The target is 3-oxoacyl-[acyl-carrier-protein] reductase FabG from Gammaproteobacteria.

Target sequence: MNSINTAIIASCFSVTAQQLIKKLTATGTHIIAIGRIGDENRAKDLERKYSGKITVLLGDLTDEQQSQTLVAKAADILGHVDAYFHCSGIYTWSYWKDIDVNKVVDLFNVNFMTAFVFGREVFKLMEAQGDGCLMFVSARDTVRNIPAGFGPYMASKIALNALVESLAAEGASSNVRVNAVLPTIVDTAINREVMPDADPTTWVHPSDLADLMIDLSQPNKTYLSGALITVNNKLH

Starting nanobody (VHH), numbered sequentially rather than by an antibody scheme: QLQLVESGGGLVQAGGSLRLSCTASGSYLVIGWFRQGPGKEREFVAYISEYKGRKYYADSVKGRFTISRDNAKNTLYLQMNSLKSEDTAVYYCAAKDPFDETEYVWGKGTRVTVSS

Every structure and binding effect described here is a computational prediction, not a measurement.

## Mutant 1

With S27V + E50L in the nanobody, predicted binding is about unchanged. V27 trades serine's hydrogen bond to target D106 for packing against target I90 and D106. L50 gives up glutamate's hydrogen bond to target T92 and only grazes T92 and W93, while binder Y51 gains packing on target W93. Gains and losses may cancel, and the starting design remains the running best.

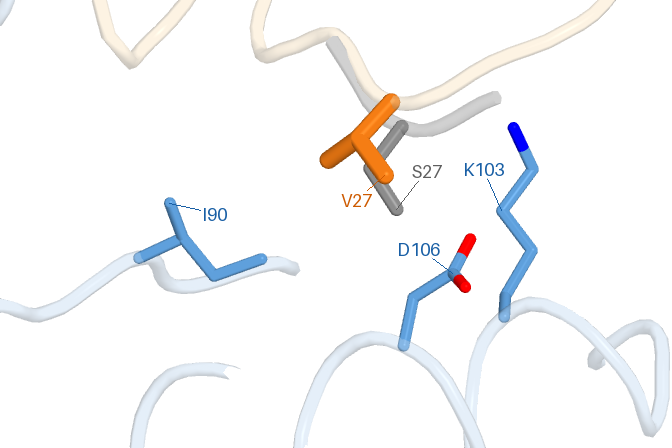
S27V beside target I90, K103 and D106, with the old side chain in gray, the new one in orange and target residues in blue. In every panel, a dashed line is a polar contact in that particular model; the text goes by what most predictions agree on, which may be fewer bonds.

## Mutant 2

L29Q + Y104F is predicted to diminish binding sharply. Binder L29 normally rests against target Y91 and I190, and binder Y104 hydrogen-bonds to target E193. The mutant cannot be placed reliably on FabG. Either the polar amide at a hydrophobic contact or the missing hydroxyl could be responsible.

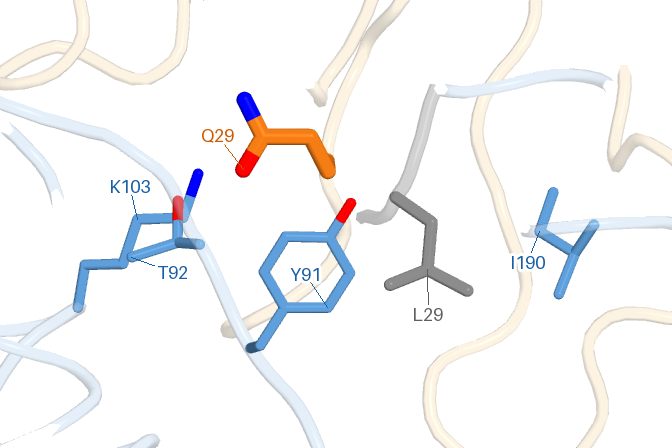
L29Q laid onto the earlier design's pose, near target Y91, T92, K103 and I190.

## Mutant 3

Y28Q makes the nanobody far less likely to bind, by the model. The tyrosine only brushes target K103, yet with glutamine no dependable complex emerges. The contacts don't explain this, though Y28 may help shape its own loop.

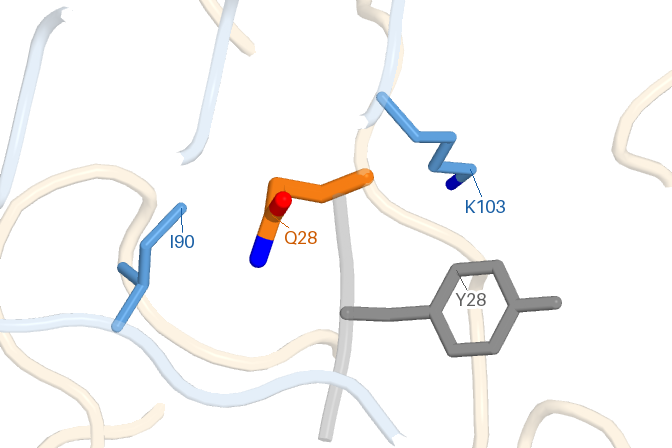
Y28Q with target I90 and K103.

## Mutant 4

For K52N + Y56N, predicted binding is much weaker. In the running best, K52 lies against target W93 and Y56 against target P196. Short, polar asparagines probably replace that packing poorly, but the mutant's placement is uncertain and the two effects cannot be separated.

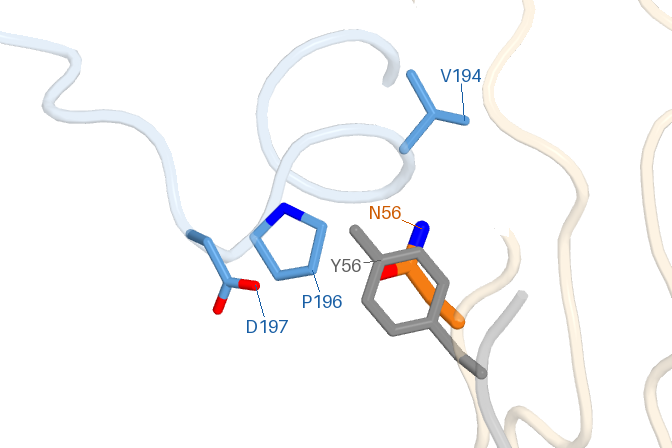
Y56N with target V194, P196 and D197.

## Mutant 5

V30Y + Y47L is predicted to diminish binding greatly. Binder V30 packs against target V194, and binder Y47 hydrogen-bonds to the backbone of target E193. Tyrosine may be too bulky at 30, and a leucine side chain cannot make that bond. No convincing bound arrangement is found.

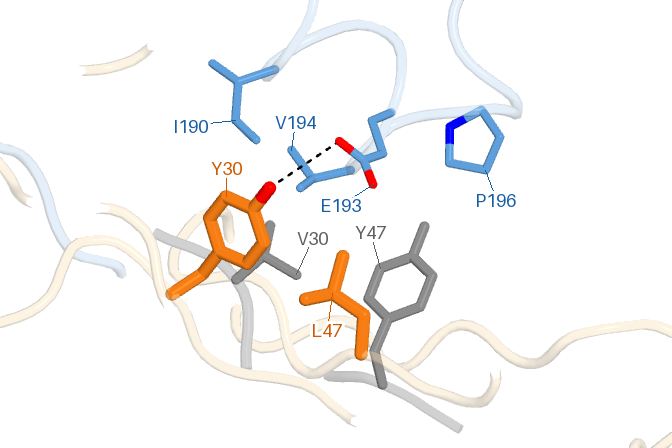
V30Y + Y47L with target I190, E193, V194 and P196.

## Mutant 6

Y56P gives weaker predicted binding. It removes the aromatic ring that sits against target P196, and the model no longer settles on a binding mode. Aromatic rings pack well on proline, so that loss is a plausible cause, although the new proline could also distort the binder's backbone.

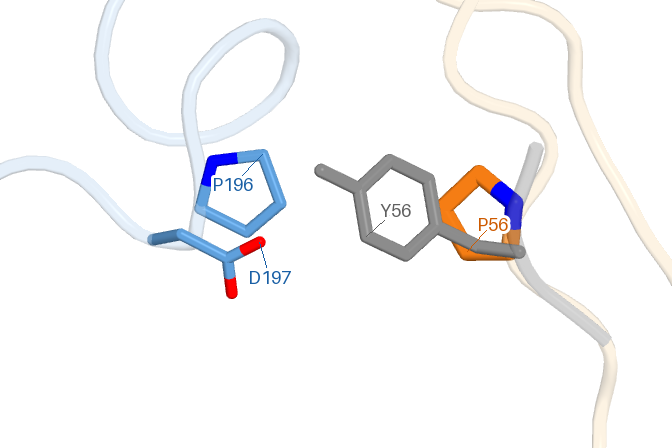
Y56P with target P196 and D197.

## Mutant 7

E50I is predicted to boost binding greatly, and it becomes the running best. Glutamate's hydrogen bond to target T92 gives way to light contact with target T92, W93 and V194. Elsewhere, binder Y51 gains packing on target W93 and binder K96 on target E193, while binder S27 loses its hydrogen bond to target D106.

Isoleucine touches too little for direct packing to explain the gain. Partly burying a charge here may cost more than one hydrogen bond repays, and a β-branched residue may help position Y51. The similar E50L brings no net gain in mutant 1, which could reflect leucine's shape or the accompanying S27V.

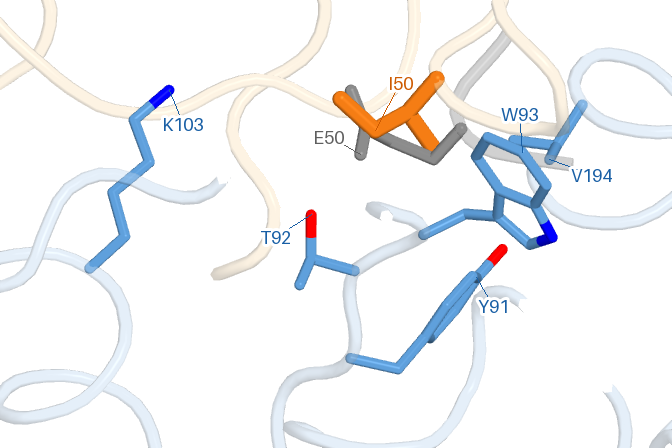
E50I with target Y91, T92, W93, K103 and V194.

## Mutant 8

Adding S49A + Y51P to the E50I design makes predicted binding far weaker, with no trustworthy docked structure. Binder S49 packs against target V194 and hydrogen-bonds to its backbone, while binder Y51 nestles among target W93, F150, V194 and M195. The pair removes both the serine hydroxyl and a ring well suited to that hydrophobic patch, and either loss could matter.

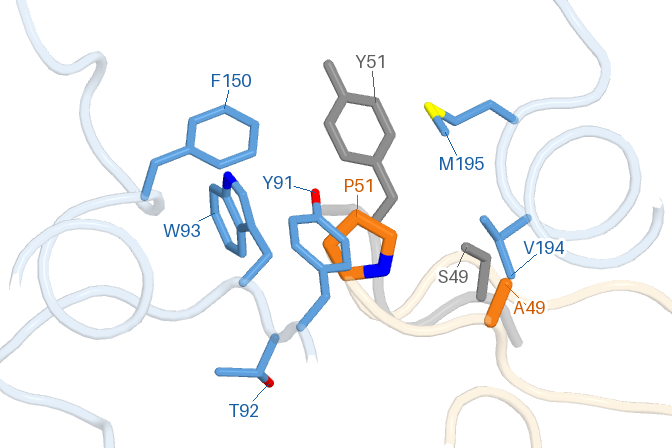
S49A + Y51P with target residues including W93, F150, V194 and M195.

## Mutant 9

With F99Y + E101P the design is more likely to bind, by the model, and both substitutions join E50I in the running best. Y99 keeps the packing on target I90 and V110 but not on R36, and binder D100 stops packing against target R42. P101 contacts target I190, as the glutamate does. The contacts show no obvious gain. Proline might stiffen the loop or better suit its nonpolar neighbor, but neither substitution is tested alone.

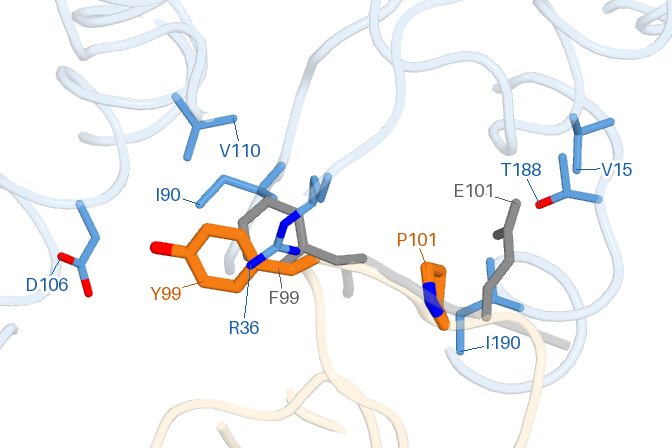
F99Y + E101P with target residues including R36, I90, V110 and I190.

## Mutant 10

L29I is predicted to diminish binding severely. Leucine reaches target Y91 and I190, whereas isoleucine keeps I190 and exchanges Y91 for V194. The two side chains are equal in size and both hydrophobic, so shape, and perhaps the reach to Y91, appears to be what counts.

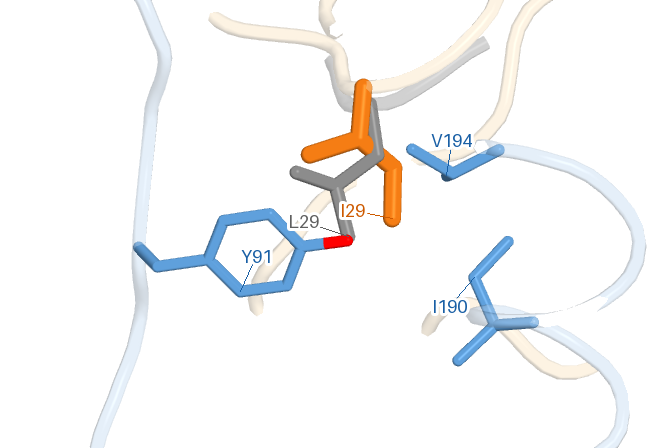
L29I with target Y91, I190 and V194.

## Mutant 11

Predicted binding is far weaker with I50E + K52R. Unlike the lightly touching isoleucine, E50 packs against target Y91 and hydrogen-bonds to target T92 and the backbone of Y91 and W93. R52 keeps lysine's contact with target W93 and adds F150.

However, binder V30 loses its packing on target E193, binder Y51 loses target W93, and binder R54 loses its salt bridge to target D197. New local bonds seem not to repay these wider losses and the cost of stripping water from a charge.

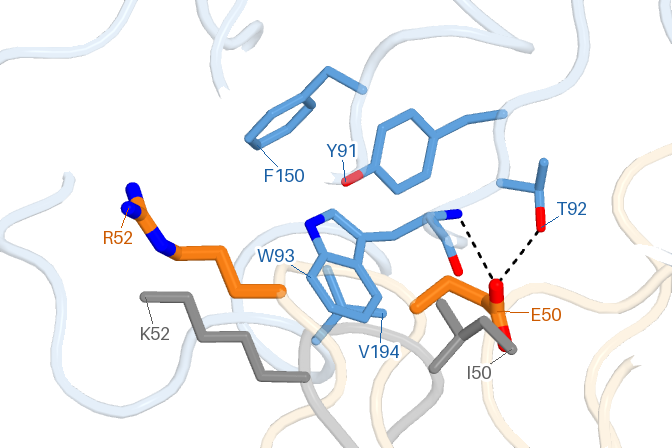
I50E + K52R with target Y91, T92, W93, F150 and V194.

## Mutant 12

I50N + Y56W leaves the design much less likely to bind, by the model. N50 replaces isoleucine's glancing contacts with a hydrogen bond to target T92. In the running best, Y56 packs against target P196 and D197 and hydrogen-bonds to D197, whereas W56 makes no lasting contact. Both that loss and the polarity at 50 may contribute.

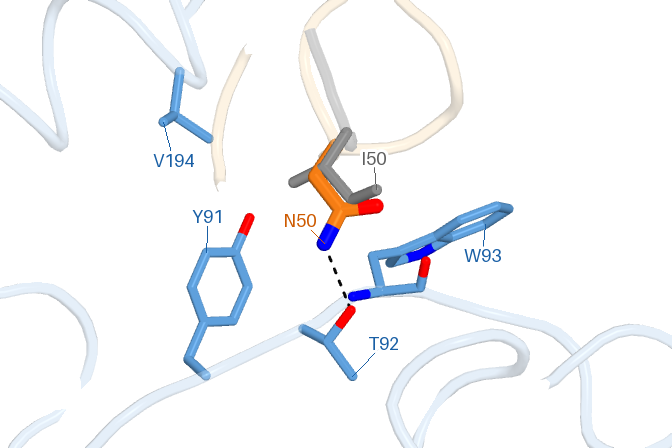
I50N with target Y91, T92, W93 and V194.

## Mutant 13

I50S alone makes predicted binding much weaker. Serine skims target Y91, W93 and V194, much as isoleucine skims T92, W93 and V194, so the contacts say little. Because serine is neutral, isoleucine's advantage probably involves its nonpolar bulk or shape as well as its lack of charge.

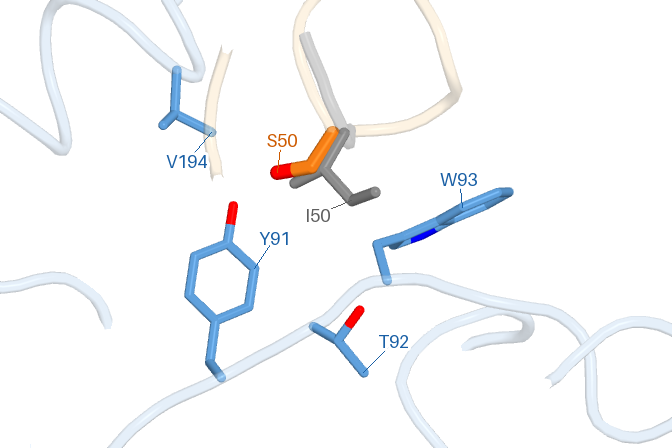
I50S with target Y91, T92, W93 and V194.

## Mutant 14

S49D + Y56R is predicted to diminish binding heavily, and the complex becomes poorly defined. Charged aspartate cannot donate a side-chain hydrogen bond, so it may be a poor replacement for serine against the backbone of target V194. Arginine could in principle pair with target D197, but it lacks the ring that Y56 lays against P196.

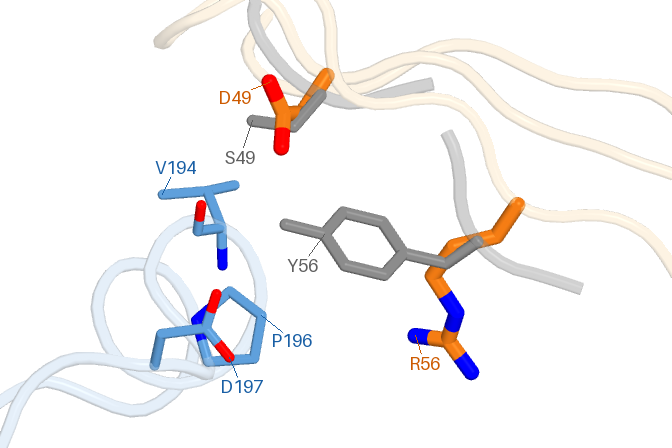
S49D + Y56R with target V194, P196 and D197.

## Mutant 15

By the model, V30F + Y56N is far less likely to bind. Binder V30 fits against target E193 and V194, where phenylalanine may crowd the helix. Asparagine is probably too short to reproduce tyrosine's contacts with target P196 and D197. Without a reliable placement for the mutant, both explanations are tentative.

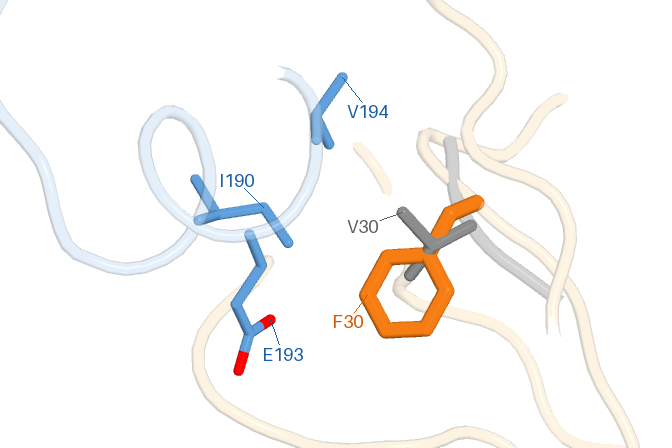
V30F with target I190, E193 and V194.

## Mutant 16

P98V + Y99F gives stronger predicted binding and becomes the running best. V98 packs against target I90, as proline does. The restored F99 keeps target I90 and V110, and adds packing on target D106 and a backbone hydrogen bond to target R36. Replacing proline may let the loop settle differently, though neither substitution is isolated. The result also cautions against crediting Y99 for mutant 9.

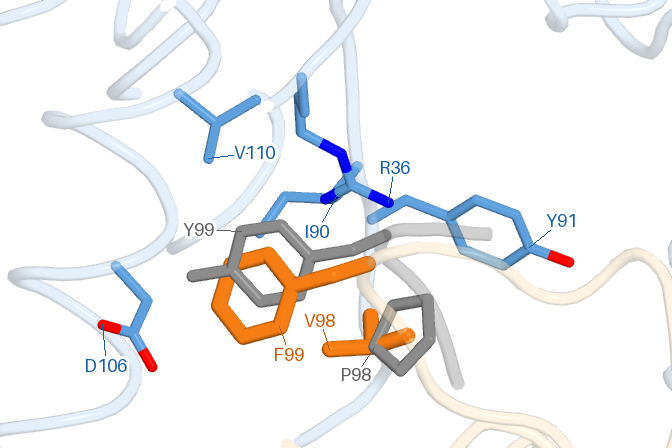
P98V + Y99F with target R36, I90, Y91, D106 and V110.

## The final design

The overall best carries E50I + P98V + E101P, with position 99 back at phenylalanine. Its predicted binding is far stronger than the starting design's, and its interface is modelled with confidence.

Final sequence: QLQLVESGGGLVQAGGSLRLSCTASGSYLVIGWFRQGPGKEREFVAYISIYKGRKYYADSVKGRFTISRDNAKNTLYLQMNSLKSEDTAVYYCAAKDVFDPTEYVWGKGTRVTVSS

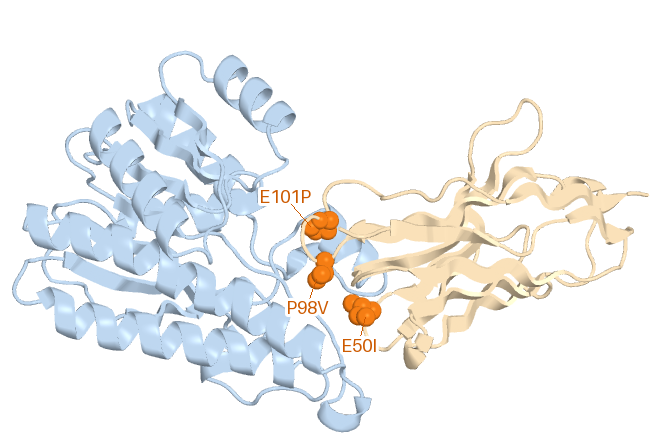
The whole final complex, with the target in pale blue, the binder in pale orange and side chains that differ from the start as orange spheres.

## What FabG wants from a binder

The predictions favor well-fitted nonpolar side chains against the target's hydrophobic surfaces. Binder L29 spans target Y91 and I190, and aromatic Y51 meets target W93, F150 and M195, with binder K52 also against W93. Binder V98 and F99 cover target I90, while compact V30 and P101 lie on target V194 and I190, respectively. Isoleucine is favored at binder position 50 and tyrosine at 28, despite little direct contact.

The favored design also keeps a set of polar partners. Binder Y47 and S49 hydrogen-bond to the target backbone at E193 and V194. Target E193 and D197 each get a positive charge and a tyrosine from the binder: K96 and Y104 for the first, R54 and Y56 for the second. Binder D100 forms salt bridges with target R36 and R42, though it sits near the like-charged target D39.

The predictions argue against polar residues at binder position 50, glutamine at 28, isoleucine at 29 and replacing Y56. On paired substitutions only, they also disfavor aromatics at 30 and losing S49 or Y51. Overall, they tend to reward shape and nonpolar fit over extra hydrogen bonds.